# Designing a nanobody against a MarR family protein

A glutamate on a β-strand of this bacterial MarR family protein is the hub of the site, touched by a run of residues from the nanobody's CDR2 loop. All structures and binding effects described here are computed predictions rather than measurements.

Target: MEPTPTTQRHWTFLSNHGHVLILIAQDSEIRGRDIATKVGITERATQAIIADLVNAGYVERERRGRRNYYQVNLDLPLRHTVEAPHTIGELLKVLGSL

Starting nanobody: QVQLVESGGGLVQAGGSLRLSCAASGRTFRIYGMGWFRQAPGKEREIVGAISRLGLFTYYADSVRGRVTISRDYAQNTVYLQMNSLKPEDTAVYYCAAGEGSLDFDWEQLVNADYWGQGTQVTVSS

Modelled complex:
């Protein structure tokens, strides 16, 4: 008997912080609602993740009128000891997000 | 709080170059951006340029665009203003400013910055 196709996503290799960062790296002008839709989370959760990325120095956000623009700090190392000494820029390059 | 000290001002001939420094000390972790302003005698203080906390964003006023570069040395808590092709109209007192309390870089708000240096004189002779 074939596996059922109705199984929901059980897990992904990256956290939603990783997913948000990938989308920001691909489109520096991406809107929060589009991030939320693409990741499959709420807009509130999206903004919390963006704030985490900004506070930790992975992302800067500039306000230009009604729009936000993003830049990624590519030289900063990944956060887990298992991932050391690699940088966020190395990860994003492997994923084709640069 | 945060203290800002400018240095590097002086007398320079037109066409010359000068690098200003702004050393920041104290509780700097909440500074969202830093900028350079200038004020000539009888004129209002005007923005010259600004740089975000990590240096990923910069702004330059149209009057200096292409002639100045802002850079940051995070390890030294210092922001630099490299000025090239200096003109007599660049003569002014140059002030460093730092904005606190936002996660976002917003260079327009630096006119209301929380912290200001005492200024350094730049004089450009003909």
């Amino acid at each position: 008997m074939e596996p059922t196709p109705t199984t929901q996503r059980h897990w992904t290799f990256l956290s939603n912080h990783g997913h948000v960062l990938i989308l920001i790296a691909q489109d520096s002008e991406i809107r929060g609602r589009d991030i939320a839709t693409k990741v499959g989370i709420t807009e509130r959760a999206t903004q919390a993740i963006i704030a985490d990325l900004v506070n930790a120095g992975y992302v800067e956000r500039e306000r230009r009128g009604r729009r936000n623009y993003y830049q990624v700090n590519l030289d900063l190392p990944l956060r887990h000891t298992v991932e050391a000494p690699h940088t966020i820029g190395e990860l994003l390059k492997v994923l084709g997000s640069l | 709080q945060v203290q800002l000290v400018e240095s590097g001002g002086g007398l320079v001939q037109a066409g010359g170059s000068l690098r200003l420094s702004c050393a920041a000390s104290g509780r700097t972790f909440r500074i969202y951006g830093m900028g350079w302003f200038r004020q000539a005698p009888g004129k209002e203080r005007e923005i010259v340029g600004a740089i975000s906390r990590l240096g990923l964003f910069t702004y330059y006023a149209d009057s200096v665009r292409g002639r100045v570069t802002i850079s940051r040395d995070y390890a030294q808590n210092t922001v630099y203003l490299q000025m090239n092709s200096l003109k007599p109209e660049d003569t002014a007192v140059y002030y460093c400013a730092a904005g606190e309390g936002s996660l976002d870089f917003d260079w327009e708000q630096l006119v209301n910055a929380d912290y200001w240096g005492q200024g350094t004189q730049v004089t450009v002779s003909s």

Numbering is sequential along each chain, with no antibody scheme. The glutamate is target E60, and the nanobody's S52, R53, L54 and L56 all hydrogen-bond to it. In CDR3, D104 forms salt bridges with target R61 and R63. Every swap is in the nanobody, and each mutant is compared with the baseline, the best design so far.

## L54I/L103Q/F105K

L54 touches target G57 and E60, L103 meets target N55, and F105 pairs its backbone with target R61 and R63. The mutant ranks far worse and has no reliable pose. Lysine beside two arginines may be repelled, but the swaps cannot be separated.

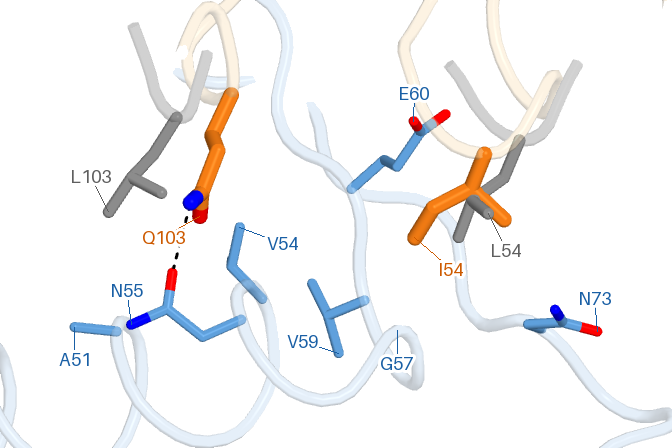
L54I and L103Q near target N55, G57 and E60, with old side chains gray, new ones orange and target residues blue. In every panel, a dashed line is a polar contact in that particular model; the description keeps to bonds found in a majority of the models.

## F57K/L103F

F57 lies across target E60, R61, E62, Y69, Y70 and Q71, while L103 meets the target helix. The modelled interaction gets much weaker, with no dependable placement. Lysine probably cannot replace the ring's broad face, though added bulk at 103 may also hurt.

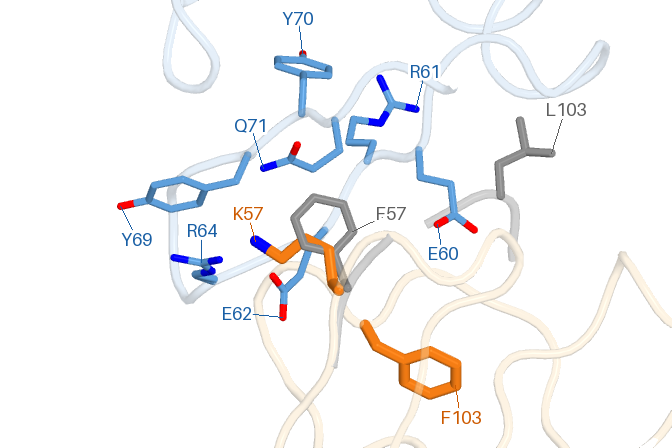
F57K and L103F laid onto the baseline pose, near target E60, E62 and Y69.

## L56F/S102G

L56 rests against target E60, Q71 and N73; S102 has no lasting contact. This mutant ranks better and becomes the baseline. F56 keeps the same partners, and L103 gains target A51. The ring may cover the strands more fully, or glycine may let CDR3 settle.

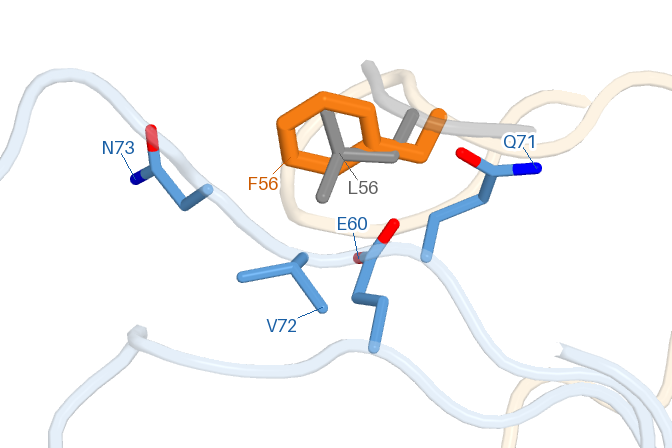
L56F beside target E60, Q71, V72 and N73.

## F56T/D106R/N112D

F56 covers target E60, Q71 and N73, D106 grazes target R63, and N112 has no steady partner. The ranking falls steeply, and the pose is uncertain. Threonine offers less surface and arginine may repel R63, so either could contribute.

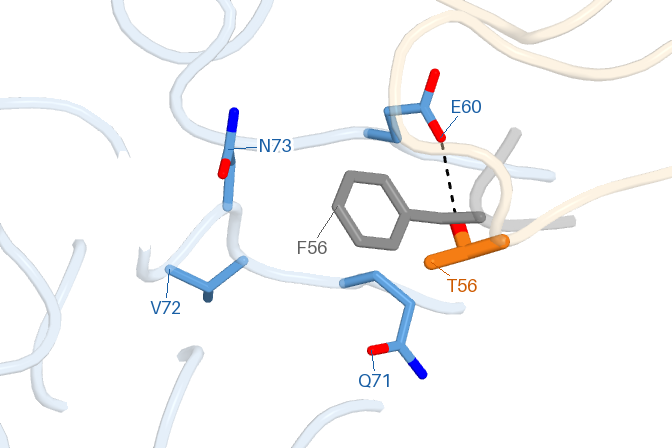
F56T beside target E60, Q71 and N73.

## S52Y/L54V

S52 hydrogen-bonds to target E60, and L54 touches E60 and target G57. Far weaker is the modelled interaction, without a credible pose. Tyrosine may not fit where a small hydroxyl serves E60, and valine has less reach than leucine.

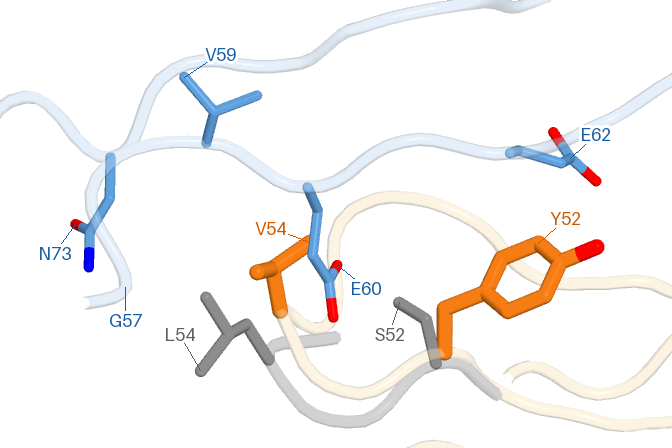
S52Y and L54V laid onto the baseline pose, near target G57 and E60.

## L103D

L103 now sits against A51 and V54 on the target helix. This lone swap ranks far worse and leaves no trustworthy pose. A carboxylate likely pays to shed water against these nonpolar residues and gets little back.

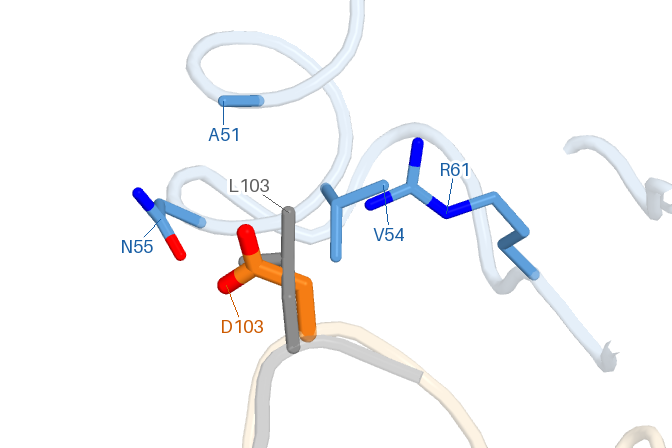
L103D near target A51, V54, N55 and R61.

## L54F/G55R/F56L

L54 and F56 both contact target E60, which G55 only brushes. The ranking is about level, so the baseline stays. F54 keeps leucine's partners, R55 remains peripheral, and L56 adds target V72. W107 gains a hydrogen bond to target E62, while D104 and F105 each lose a contact. CDR2 seems to tolerate this exchange of large hydrophobic residues, although gains and losses may cancel.

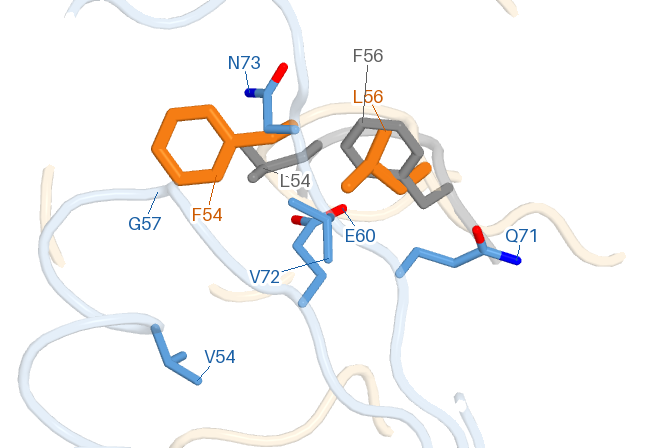
L54F and F56L near target G57, E60, Q71 and N73.

## G99L/D104Y/L110M

D104 forms a salt bridge with target R61; G99 and L110 make no regular contact. The modelled interaction gets stronger, and all three swaps carry forward. Y104 hydrogen-bonds to R61 and lies along target R61, E62 and R63. F56 gains target V72 and L103 a backbone hydrogen bond to R61, while F105 loses its bond to R63. A broad polar ring may suit these long side chains better than a compact charge, though the other swaps could help by shaping the loop.

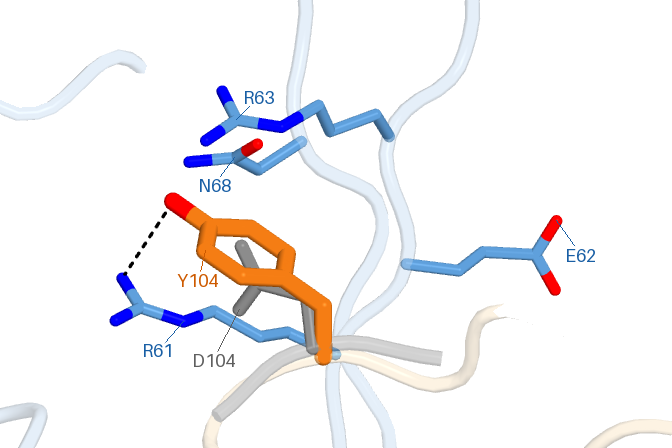
D104Y beside target R61, E62, R63 and N68.

## L103V

L103 touches target A51 and V54, and its backbone bonds to target R61. The mutant ranks worse. Valine keeps A51 and the hydrogen bond but loses V54, suggesting that reach matters as well as hydrophobicity.

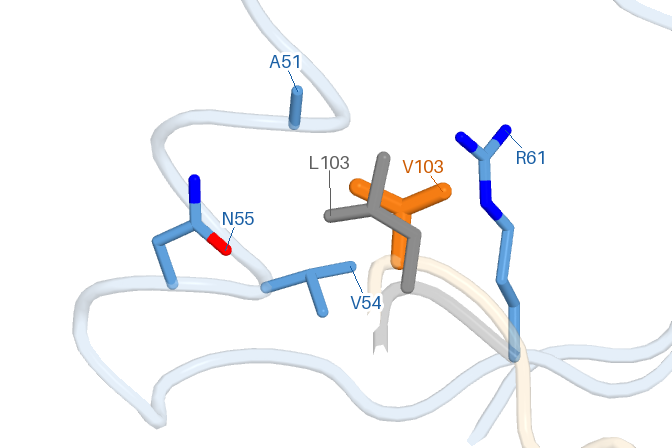
L103V near target A51, V54 and R61.

## F56L/G101S/Y104D

F56 and Y104 both lie on the target's strands, while G101 has no steady partner. The modelled interaction weakens. L56 loses target V72, D104 keeps only a salt bridge to target R61, and L103 loses its hydrogen bond. The charge pair apparently does not repay the lost ring surfaces.

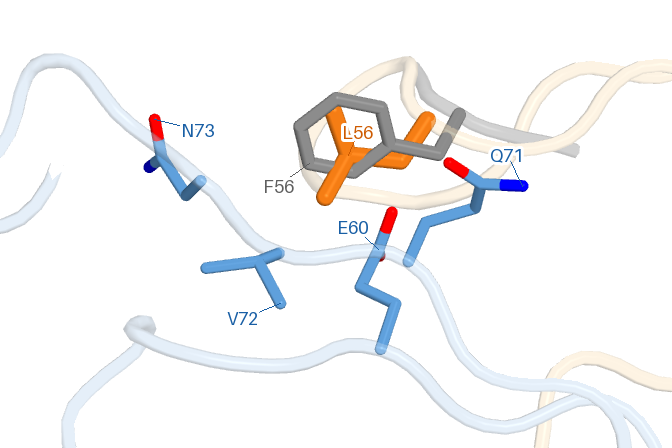
F56L beside target E60, Q71, V72 and N73.

## F56R/L103S/Y104T

F56 covers target E60 and Q71 through N73, L103 meets the helix, and Y104 follows target R61 through R63. The result ranks far worse, with no convincing pose. Removing three large packing side chains together probably leaves too little close contact.

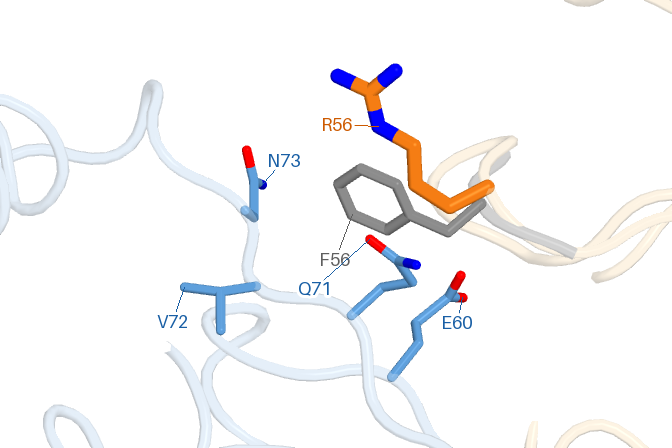
F56R laid onto the baseline pose, near target E60, Q71 and N73.

## G55F/F56I

G55 skims target E60, next to the ring of F56. Here the modelled interaction is much weaker and the placement unreliable. Bulk at 55 or β-branching at 56 may distort the turn, although the earlier tolerance of R55 argues against a strict need for glycine.

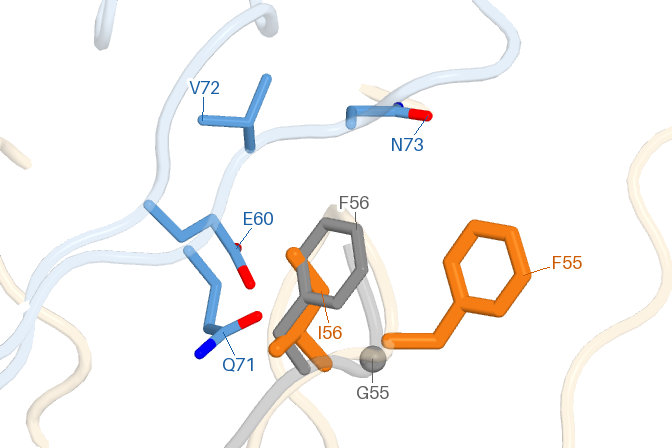
G55F and F56I near target E60, Q71 and N73.

## G33D

G33, in CDR1, has no persistent target contact. The mutant ranks better, and D33 joins the baseline. Its only listed neighbour across the interface is target E60, a like charge that should repel it, so the contacts do not explain the gain.

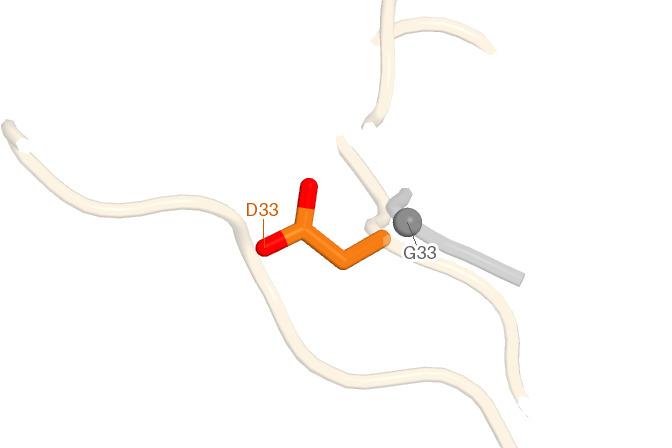
G33D, with no target residue close enough to be drawn.

## S52D/G102D/F105L

S52 hydrogen-bonds to target E60, G102 grazes target V54, and F105 pairs its backbone with target R61. The ranking drops sharply, and no pose is dependable. Aspartate at 52 would replace a hydrogen-bond donor with a like charge beside E60, one plausible cause among the three swaps.

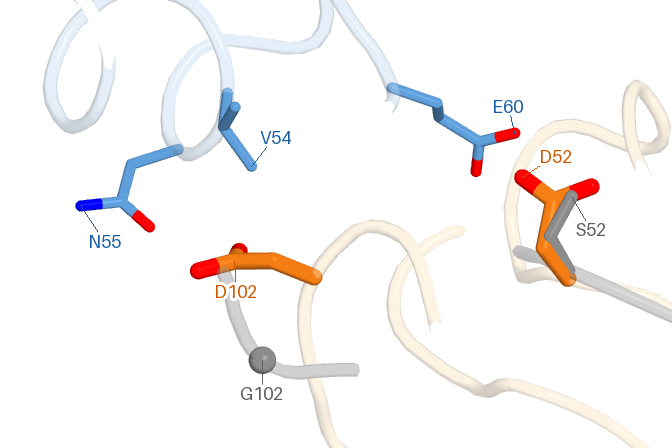
S52D and G102D laid onto the baseline pose, near target V54, N55 and E60.

## F57S

F57 spans target E60 through E62 and Y69 through Q71. With this single swap the modelled interaction gets far weaker and the pose becomes doubtful. Serine cannot cover both strands, which suggests that the ring is an anchor.

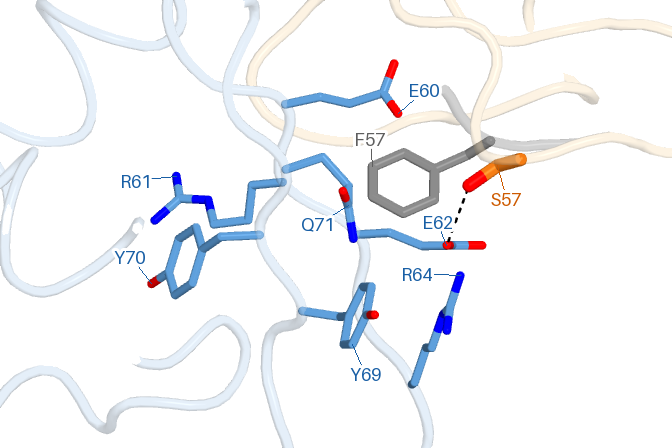
F57S near target E60, E62, Y69 and Q71.

## F56G/Y104T/D106R

F56 covers target E60 and Q71 through N73, Y104 now reaches target N68 as well as R61 through R63, and D106 has no steady partner. This combination ranks far worse. G56 keeps only its backbone bond, T104 loses N68, L103 loses its hydrogen bond, and R106 brushes R63. Lost packing likely outweighs the new contacts made by G55 and F105.

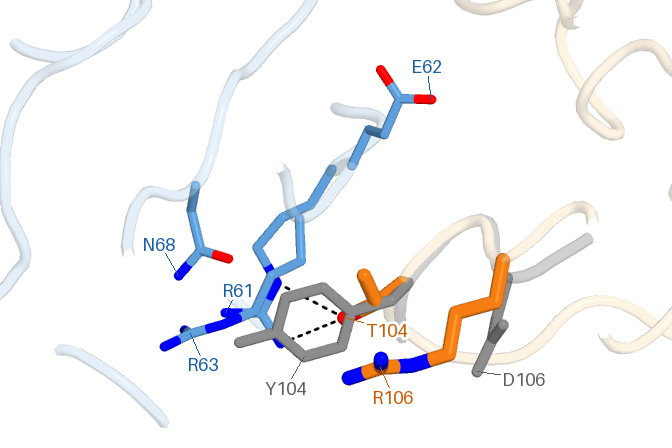
Y104T and D106R near target R61, R63 and N68.

## R30S

R30, in CDR1, makes no lasting target contact. The ranking is essentially unchanged, and R30 stays. Serine makes no steady contact either, as fits a position outside the interface.

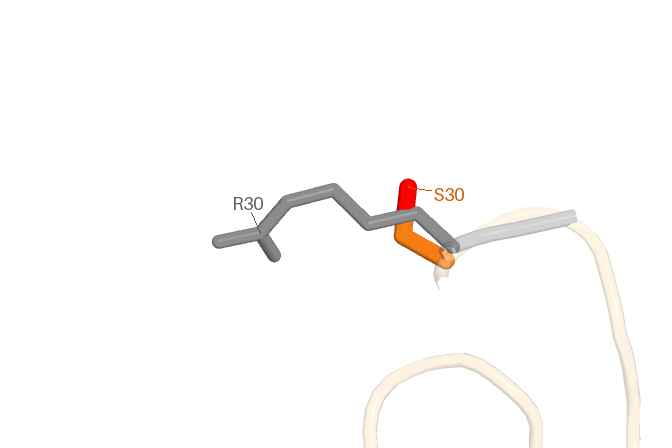
R30S, with no target residue near enough to be drawn.

## R53S/L54M/Y104N

R53 hydrogen-bonds to the backbone of target V54, L54 touches target G57 and E60, and Y104 lines the target strand. The modelled interaction weakens greatly. S53 trades V54 for another hydrogen bond to E60, M54 loses G57, and N104 holds only target R61. The narrower footprint probably costs more than the added bond returns.

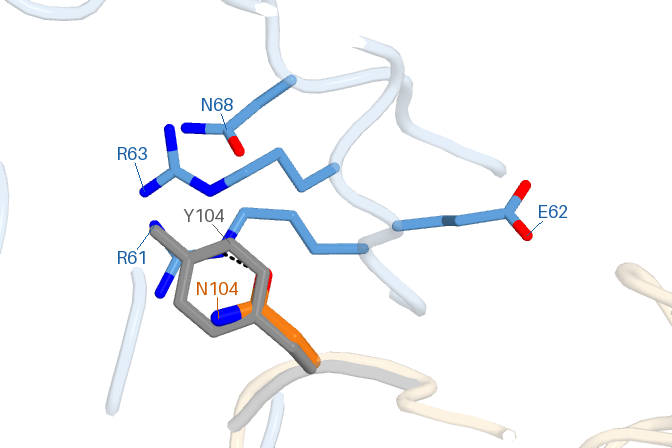
Y104N near target R61, E62, R63 and N68.

## The final design

The best design carries G33D/L56F/G99L/S102G/D104Y/L110M. It ranks far better than the start, and its predicted interface is moderately confident.

Final nanobody: QVQLVESGGGLVQAGGSLRLSCAASGRTFRIYDMGWFRQAPGKEREIVGAISRLGFFTYYADSVRGRVTISRDYAQNTVYLQMNSLKPEDTAVYYCAALEGGLYFDWEQMVNADYWGQGTQVTVSS

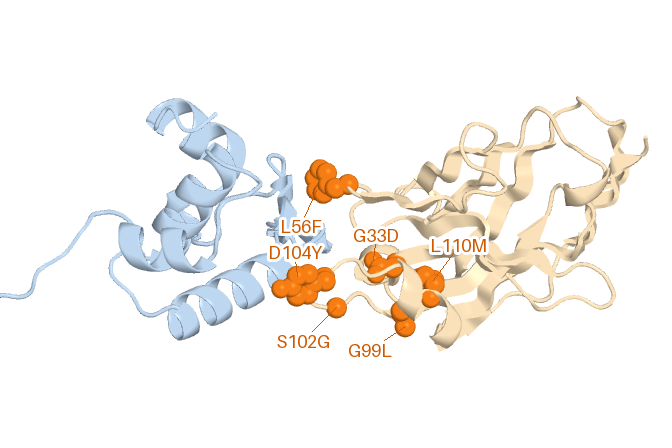
The final complex, with the target pale blue, the nanobody pale orange and side chains that differ from the start as orange spheres.

## What this target wants

The predictions favor broad side chains laid across the target's strands. In the nanobody, F57 and L103 have the clearest support, from single swaps: a large ring at 57, and a hydrophobic residue at 103 long enough to reach target A51 and V54. Combined swaps favor phenylalanine at 56 and tyrosine at 104, and suggest keeping small S52, long R53 and a large hydrophobic residue at 54 around target E60. F105 contributes backbone pairing with target R61, while D33 is favored for reasons that remain unclear.

The predictions disfavor shrinking the packing side chains or placing a carboxylate at 103. More tentatively, they argue against bulk or negative charge at 52, and against giving up a ring for a salt bridge at 104.